The target is large ribosomal subunit protein bL21 from Lactobacillus johnsonii: MYAVIKTGGKQYKVAKGDSVFVEKLEVKPGDEVTFDEVILVNDGKSTKIGTPVVEGAKVVAKVEKQGKEKKVVTFKYKPKKHSHTKYGHRQPYTKVTIESIEA

The starting binder is an antibody Fv: VH: QVQLVQSGAEVKKPGSSVKVSCKASGYSISGSSINWVRQAPGQGLEYLGIIRTAFGDTNYNEKFKGRVTITADKSTSTAYMELSSLRSEDTAVYYCARERHVIGIIVLSLMVWGQGTMVTVSS VL: DVVMTQSPLSLPVTLGQPASISCRSSQSLVSDFGDTFLYWFQQRPGQSPRRLIYQASKRDSGVPDRFSGSGSGTDFTLKISRVEAEDVGVYYCMQDLHSPNTFGQGTKLEIK

Computed backbone of the complex, before any changes:
């Protein structure tokens, strides 16, 4: 059984027990969150597709930690010889563990 | 729609235990935190601890660690707080409060409180 | 434990006038990730507490917009732009960054 949730403008395919790194939420470690923007649920036999959401579907998760992703470095142009590549910005995230998918 | 209904008032002797229940009506307590707070007569609020219902994680105020136990039963949508080795200074109204974080099109933080349970400890 | 100090402890206010309640913490309430874990509660006479403000400045659902929270770090303020009769009660700040959660002493708001 898996679902696709939308949060922070991004979509995530999730199953019970998964660790997922979502866009930062204003929560603390140990908090529980409910994602109610569920766009697809697959129960192993059939697929429910949202229009735009699957009504009554929710995904419950535990907040594991807040953090920042590793740097993201984007090169669009070859730098001059004296240029230095700086650290990219770490993107804030919330790591969650999926407890349940309810549909 | 959501209400938290706590068990009734109790009168206890020093050295005994009390177990206060907190039942959610309208939907499951799954995916929420149940906080416990007390208020001695004429005094302010004091935090006891929390249970997070997804995995059953608890955290207790160290002042009460060893005497307080917080549990939840998802099948009955009921949380419990048990305080042992009661003393007269444990006389207070005990409150439960449910907190939820709902992440959808709008991000909501929601909190509702039980009506309180008076626990009187006297000989 | 983080000490939360409220001022004033007693606040008589004339109906329709503004009210301001200060809360100071003994430690910063800003997490490493920039969130502020300061909360305001109202307890009307004979009632359970009600959360008004979470994360220093965000109103809970159903809280009138005459209530506003502000502040950062260690100094926080709850303001009521125009006090109404229903606002009588005790107001508590609380921090939820440092274990255990701790409350201020309370500010009793009364109509004079």
């Amino acid at each position: 059984m898996y679902a696709v949730i939308k949060t922070g403008g991004k979509q995530y395919k999730v199953a019970k027990g998964d660790s997922v790194f979502v866009e930062k939420l204003e929560v603390k470690p140990g908090d529980e969150v409910t994602f109610d923007e569920v766009i697809l649920v697959n129960d192993g036999k059939s697929t429910k597709i949202g229009t735009p959401v699957v009504e009554g579907a929710k995904v419950v998760a535990k907040v594991e930690k807040q953090g920042k992703e590793k740097k993201v470095v984007t090169f669009k142009y070859k730098p001059k010889k004296h240029s230095h590549t700086k650290y990219g910005h770490r993107q804030p995230y919330t790591k969650v563990t999926i407890e349940s998918i309810e549909a | 729609q959501v209400q938290l209904v706590q068990s009734g008032a109790e009168v206890k002797k020093p050295g005994s235990s009390v177990k206060v229940s907190c039942k959610a009506s309208g939907y499951s307590i799954s995916g929420s935190s149940i906080n416990w707070v007390r208020q001695a007569p004429g005094q302010g609020l004091e935090y006891l601890g929390i249970i997070r219902t997804a995995f059953g994680d608890t955290n207790y105020n160290e002042k009460f660690k060893g005497r307080v136990t917080i549990t939840a039963d998802k099948s009955t949508s009921t949380a419990y707080m048990e305080l042992s080795s009661l003393r007269s200074e444990d006389t207070a109204v005990y409150y439960c409060a449910r907190e939820r974080h709902v992440i959808g099109i709008i991000v909501l933080s929601l909190m509702v409180w039980g009506q309180g349970t008076m626990v009187t400890v006297s000989s | 434990d983080v000490v939360m100090t409220q001022s004033p402890l007693s606040l008589p206010v004339t109906l329709g006038q503004p009210a301001s309640i200060s809360c100071r913490s003994s430690q910063s309430l800003v997490s490493d990730f920039g969130d502020t874990f300061l909360y305001w509660f109202q307890q009307r006479p004979g009632q359970s507490p009600r959360r008004l403000i979470y994360q220093a400045s965000k109103r809970d659902s159903g809280v009138p917009d005459r209530f506003s929270g502000s502040g950062s770090g260690t100094d926080f303020t709850l303001k009521i732009s125009r006090v109404e009769a229903e606002d009588v009660g005790v107001y508590y700040c609380m921090q939820d960054l440092h274990s255990p959660n701790t409350f201020g002493q309370g500010t009793k708001l009364e109509i004079k």

Numbering is sequential along each chain. Antibody residues are marked heavy or light, and unmarked residues belong to the target.

The site centres on the loop and strand from Lys24 to Glu37, where charged and hydrophobic side chains intermingle. CDR-H3 pairs with the backbone at Thr34 and Asp36, CDR-H2 lies by Glu32 and Lys62, and the light chain meets Lys24, Glu26 and Lys28. All structures and outcomes here are computed predictions, not laboratory measurements. Each variant is made from, and compared with, the best design so far, called the incumbent.

## Variant 1

Problem: Heavy Arg52 hydrogen-bonds to the Gly30 backbone near Lys28. Heavy His101 touches Val27 and Val33 and hydrogen-bonds to Asp31 and the Thr34 backbone. What do heavy R52L and H101D do?

Solution: The variant ranks far worse and is dropped. No reliable binding arrangement is predicted, so new contacts cannot be read. An aspartate beside Asp31 may be repelled, but either substitution could be responsible.

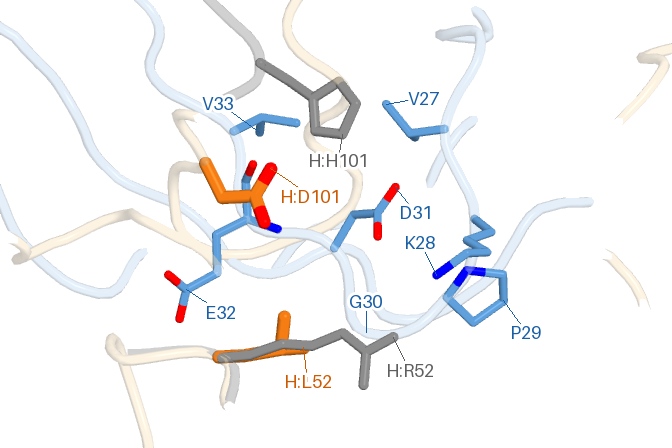
Heavy R52L and H101D are overlaid on the incumbent's pose near Gly30 and Asp31, with old side chains gray, new ones orange and target residues blue. Here and below, any dashes link polar atoms that lie close in one sampled model; the text goes by what most predictions agree on, which may be fewer bonds.

## Variant 2

Problem: Light Asp35, in CDR-L1, forms a salt bridge with Lys24 and lies against the similarly charged Glu26. How does light D35T fare?

Solution: It ranks far better and becomes the incumbent. Threonine only grazes Glu26. Light Phe33 gains a backbone hydrogen bond to Lys24 and heavy Val102 meets Asp36, while heavy His101 loses its bond to Asp31. Relief from charge repulsion probably outweighs the lost salt bridge.

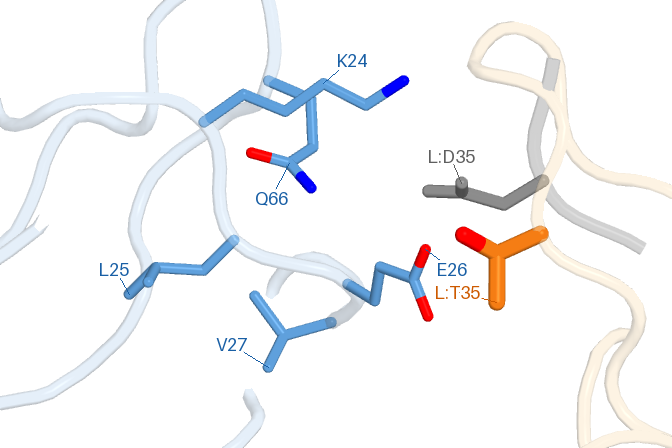
Light D35T is shown with Lys24 and Glu26.

## Variant 3

Problem: In CDR-H3, heavy Ile103 nestles among Leu25, Val33 and Phe35 while its backbone pairs with Thr34 and Asp36. Heavy Gly104 skims Asp36 and Glu37. What follows from heavy I103W and G104Y?

Solution: The pair is predicted to diminish binding sharply, and the incumbent stays. The antibody can no longer be placed with confidence. Two large rings may crowd the loop away from its backbone partner.

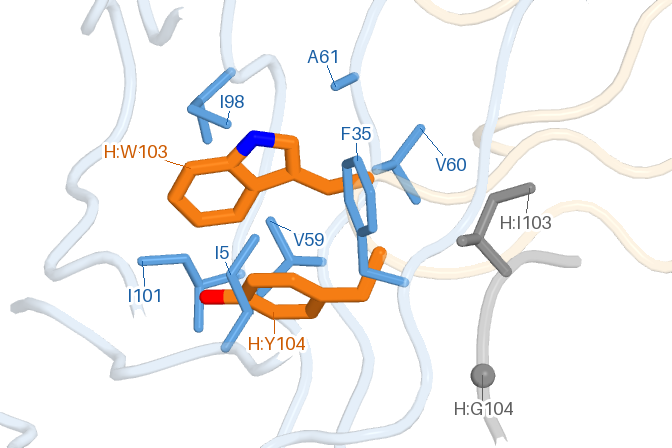
Heavy I103W and G104Y are overlaid on the incumbent's pose near Phe35, Val59 and Ile98.

## Variant 4

Problem: Heavy Arg52 now forms a salt bridge with Asp31 and touches Glu32, besides bonding to Gly30. Heavy Ile105 rests against Glu37. How do heavy R52T and I105L rank?

Solution: They rank worse and are not kept. Leucine still meets Glu37, but threonine retains only the Glu32 contact. Losing arginine's long polar reach is the likelier cause, though it is not tested alone.

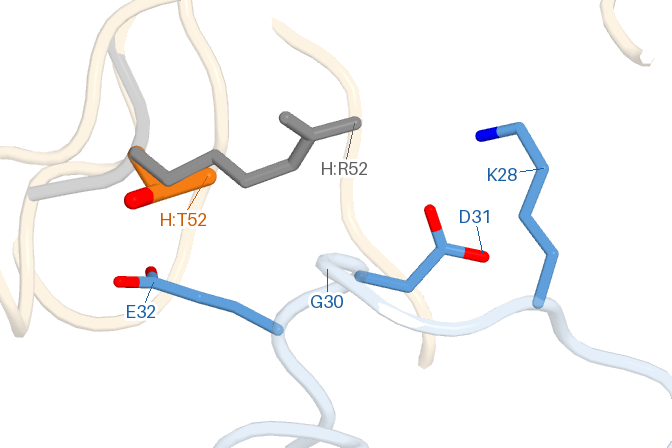
Heavy R52T appears beside Gly30, Asp31 and Glu32.

## Variant 5

Problem: Heavy His101 lies against Asp31 and Val33, and heavy Ile105 against Glu37. What is the effect of heavy H101I and I105K?

Solution: They are predicted to boost binding, and both carry forward. Isoleucine keeps histidine's contacts, including the Thr34 backbone bond, while lysine forms a salt bridge with Glu37. The gain may come from that charge pair, from the preference of β-branched residues such as isoleucine for an extended backbone, or from both.

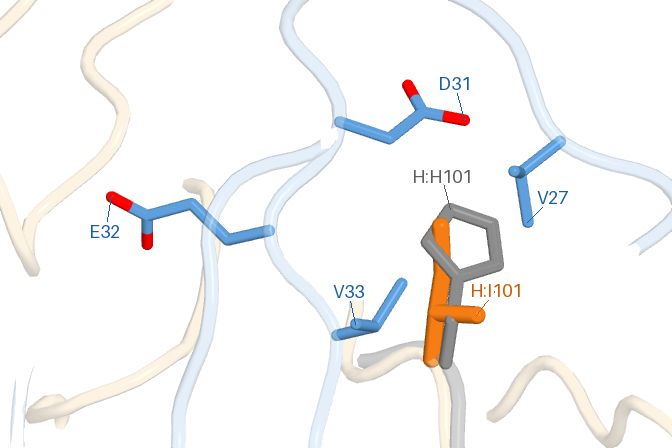
Heavy H101I is shown with Asp31 and Val33.

## Variant 6

Problem: Heavy Lys105 forms a salt bridge with Glu37, as does light Asp96, in CDR-L3, with Lys28. What happens with heavy K105Y and light D96W?

Solution: This variant ranks worse, so the incumbent holds. Tyrosine hardly reaches Glu37, and tryptophan leans on Lys28. Aromatic contact apparently fails to replace the charge pairing, although the two losses cannot be separated.

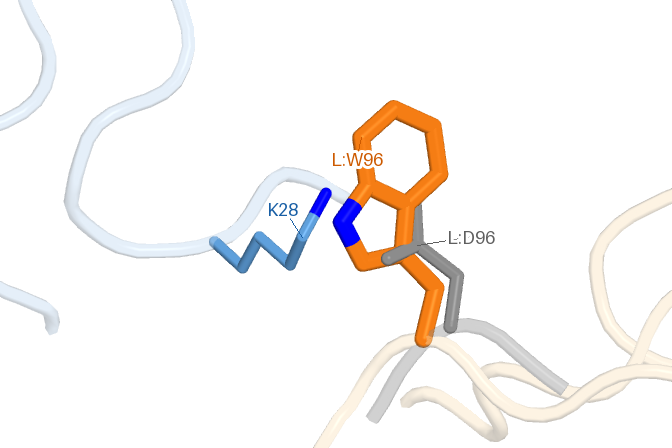
Light D96W is drawn beside Lys28.

## Variant 7

Problem: Heavy Ala54 touches Glu32 and Glu99, with a backbone hydrogen bond to the former. Heavy Val107 contacts Leu25. How do heavy A54V and V107T compare?

Solution: They rank about the same and are not adopted. The new valine keeps alanine's contacts and adds Val60, while threonine nearly loses Leu25. A small hydrophobic gain may offset a small loss, or neither may matter much.

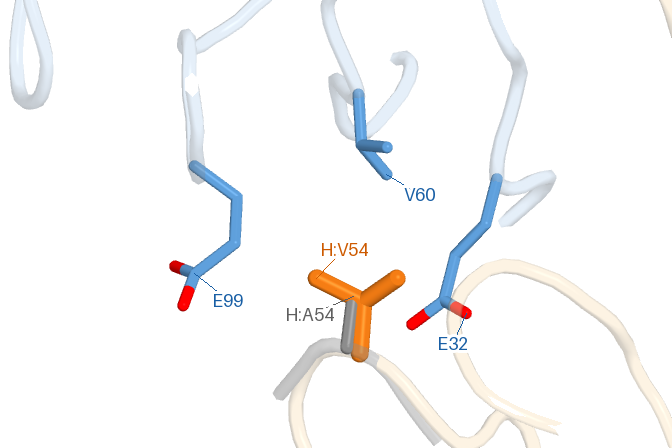
Heavy A54V appears with Glu32, Val60 and Glu99.

## Variant 8

Problem: Heavy Ile101 contacts Asp31 and Val33, and heavy Ile103 contacts Leu25, Val33, Thr34 and Phe35. What do heavy I101L and I103L do?

Solution: They are predicted to be very harmful and are discarded. The backbone bonds survive, but heavy Leu101 loses packing against Asp31, heavy Leu103 loses it against Thr34, and heavy Lys105 parts from Glu37. These changes seem modest for so large a fall. Leucine branches farther from the backbone than isoleucine and may support this strand-like segment less well.

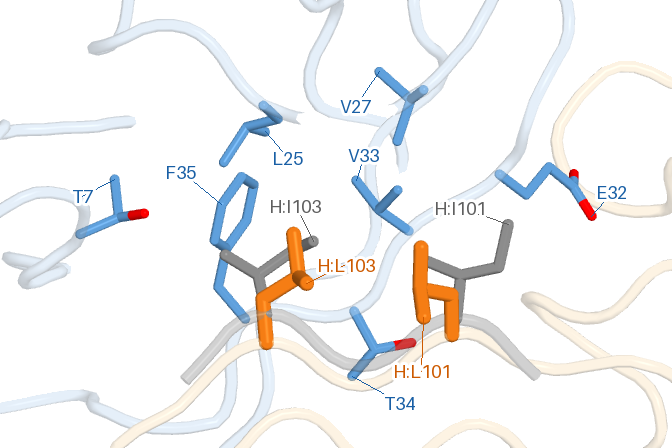
Heavy I101L and I103L are shown with Leu25, Val33, Thr34 and Phe35.

## Variant 9

Problem: Heavy Ser32, in CDR-H1, now makes only glancing contact with Glu32. Does lengthening it through heavy S32Q matter?

Solution: The ranking is essentially unchanged, and serine stays. Glutamine engages Glu32 no more closely, suggesting that this side chain contributes little. Nearby, heavy Ser33 gains hydrogen bonding to Glu32, and heavy Arg52 loses its packing against Gly30.

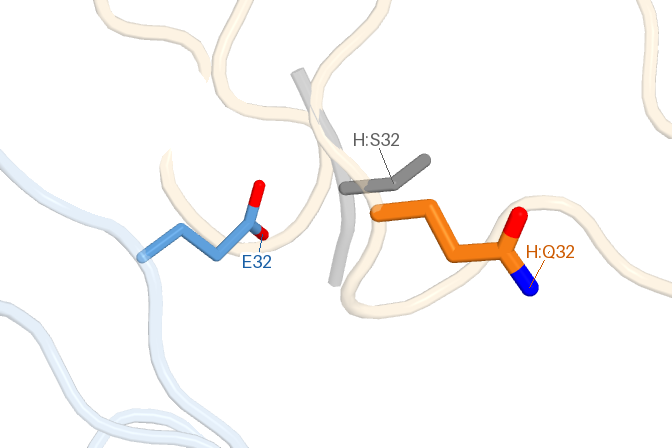
Heavy S32Q is drawn with Glu32.

## Variant 10

Problem: Heavy Ile101 sits against Asp31 and Val33, and light Gln55, in CDR-L2, hydrogen-bonds to the Glu26 backbone. What comes of heavy I101Y and light Q55Y?

Solution: They are predicted to be harmless but do not displace the incumbent. Both tyrosines bond to the Glu26 backbone, and heavy Tyr101 touches Val27 and Val33 while still pairing with Thr34. Heavy Ser33 and light Asp96 gain hydrogen bonds, whereas heavy Ile103 loses some packing and heavy Lys105 its salt bridge. Gains and losses plausibly cancel.

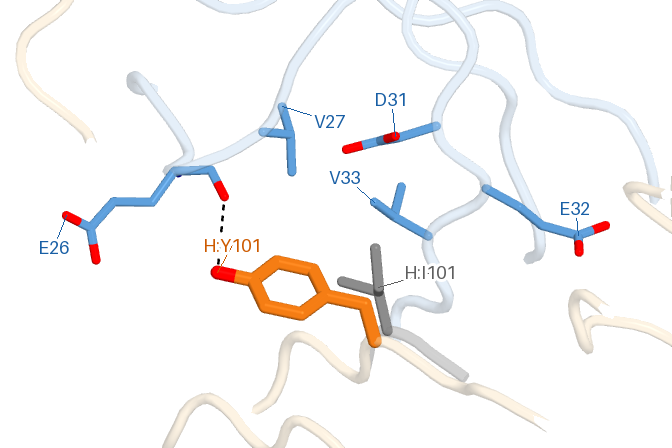
Heavy I101Y appears with Glu26, Val27 and Val33.

## Variant 11

Problem: Heavy Phe55, in CDR-H2, rests on Lys62 and Glu99 and makes a backbone hydrogen bond to Glu32. How does heavy F55K rank?

Solution: It comes out about level, and phenylalanine is retained. Lysine still touches Glu99 but brings its positive charge close to Lys62. Attraction and repulsion may balance on this mixed surface, where a ring seems optional.

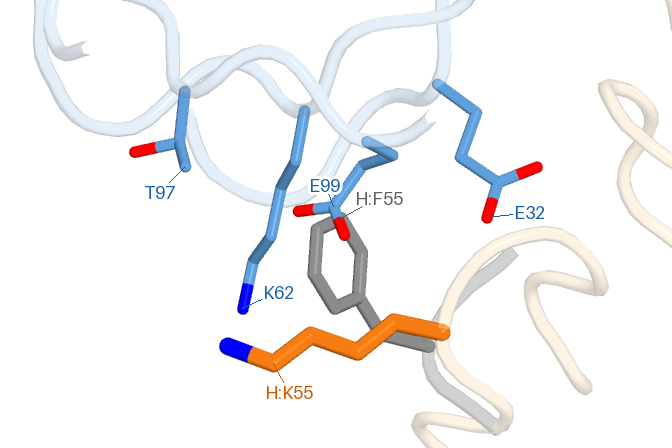
Heavy F55K is shown with Glu32, Lys62 and Glu99.

## Variant 12

Problem: Light Phe37 covers Val27 and Lys28, while light Asp96 pairs with the charge of Lys28. What do light F37H and D96G do?

Solution: They are predicted to diminish binding and are set aside. Histidine touches Lys28 but not Val27, and glycine scarcely meets Lys28. Both variants that remove light Asp96 rank worse, which suggests its salt bridge matters, though each includes another substitution.

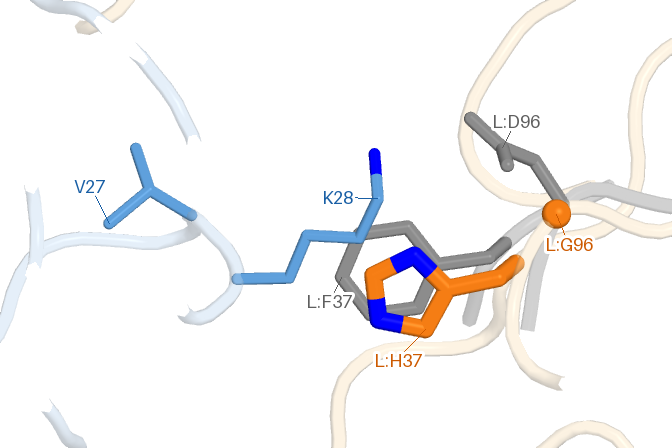
Light F37H and D96G are drawn with Val27 and Lys28.

## Variant 13

Problem: Light Phe33 lies on Gln66 and Gly67, with a backbone hydrogen bond to Lys24. Light Thr35 brushes Glu26. How do light F33Y and T35I fare?

Solution: Predicted binding hardly moves, so the incumbent remains. Tyrosine keeps the Lys24 bond and Gln66 contact, trading Gly67 for Pro29, and isoleucine settles against Glu26. This fits the idea that light position 35 chiefly needs to avoid negative charge.

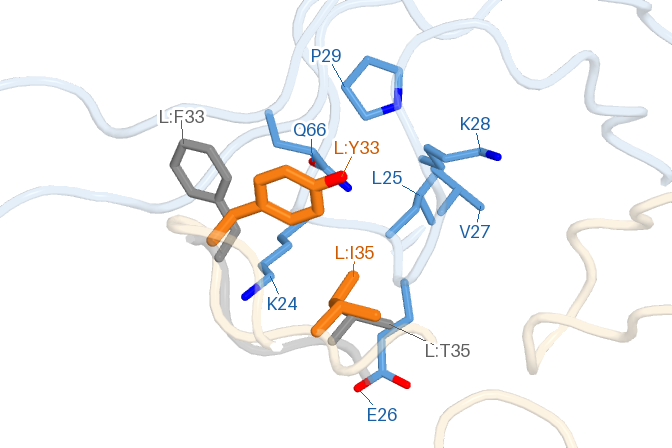
Light F33Y and T35I appear with Lys24, Glu26, Pro29 and Gln66.

## Variant 14

Problem: In CDR-H3, heavy Arg100 sits near the target's Lys58, also positive, and heavy Ser109 has no consistent target contact. What is the effect of heavy R100K and S109Y?

Solution: The pair is predicted to be helpful and joins the incumbent. Lysine lies against Thr34, and tyrosine hydrogen-bonds to the Glu26 backbone. Light Thr35 gains a bond to Glu26 and light Phe33 reaches Lys68, while light Lys58 loses its salt bridge with Glu26. Reduced repulsion and tyrosine's longer reach are both plausible causes.

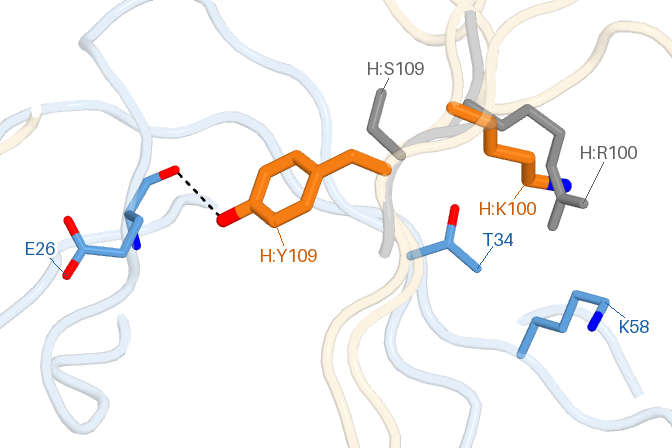
Heavy R100K and S109Y are shown with the target's Glu26, Thr34 and Lys58.

## Variant 15

Problem: Heavy Asp57 forms a salt bridge with Lys62, and heavy Ile103 fits among Leu25, Val33, Thr34 and Phe35. What happens with heavy D57T and I103V?

Solution: The variant ranks about the same and is not kept. Threonine makes no lasting contact, and light Phe33 loses Lys68. Valine preserves the backbone bonds and the packing against Leu25 and Phe35. The salt bridge appears dispensable, and valine may suffice because it shares isoleucine's β-branching.

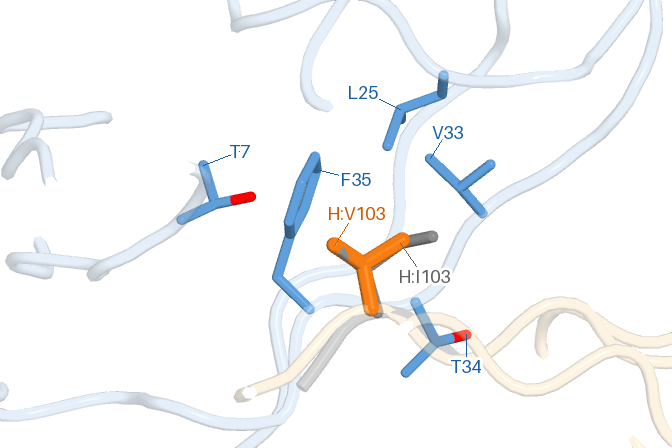
Heavy I103V is drawn with Leu25, Val33 and Phe35.

## What the predictions favor

The best design is variant 14, which ranks far better than the start and carries light D35T with heavy R100K, H101I, I105K and S109Y: VH: QVQLVQSGAEVKKPGSSVKVSCKASGYSISGSSINWVRQAPGQGLEYLGIIRTAFGDTNYNEKFKGRVTITADKSTSTAYMELSSLRSEDTAVYYCAREKIVIGKIVLYLMVWGQGTMVTVSS VL: DVVMTQSPLSLPVTLGQPASISCRSSQSLVSDFGTTFLYWFQQRPGQSPRRLIYQASKRDSGVPDRFSGSGSGTDFTLKISRVEAEDVGVYYCMQDLHSPNTFGQGTKLEIK

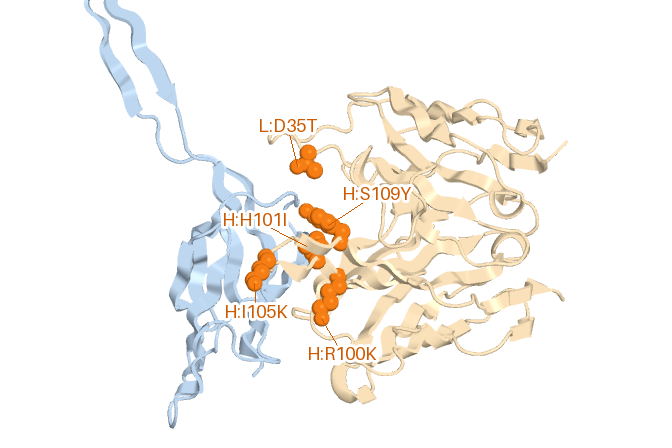
The final complex shows the target in pale blue and the binder in pale orange, with side chains that differ from the start as orange spheres.

The predictions favor a CDR-H3 that pairs with the backbone of Thr34 and Asp36. Heavy position 103 suits a compact, β-branched hydrophobic residue, isoleucine or valine, facing Leu25 and Phe35. Heavy position 101 accommodates isoleucine or tyrosine against Val33. Lysines at heavy 100 and 105 and tyrosine at heavy 109 belong to helpful pairs, but none is tested alone, and the Glu37 salt bridge is not among the final modelled contacts.

Around this core, the predictions favor arginine at heavy 52 for Gly30 and Asp31, aspartate at light 96 for Lys28, and phenylalanine at light 37 over Val27. The clearest single preference is for an uncharged residue, such as threonine, at light 35 beside Glu26. Heavy positions 32, 54, 55 and 57 tolerate the substitutions tried.

The main thing to avoid is negative charge beside Glu26. The paired substitutions also argue against an acid facing Asp31, bulky rings at heavy 103 and 104, leucines at both heavy 101 and 103, and giving up the salt bridges to Lys28 and Asp31.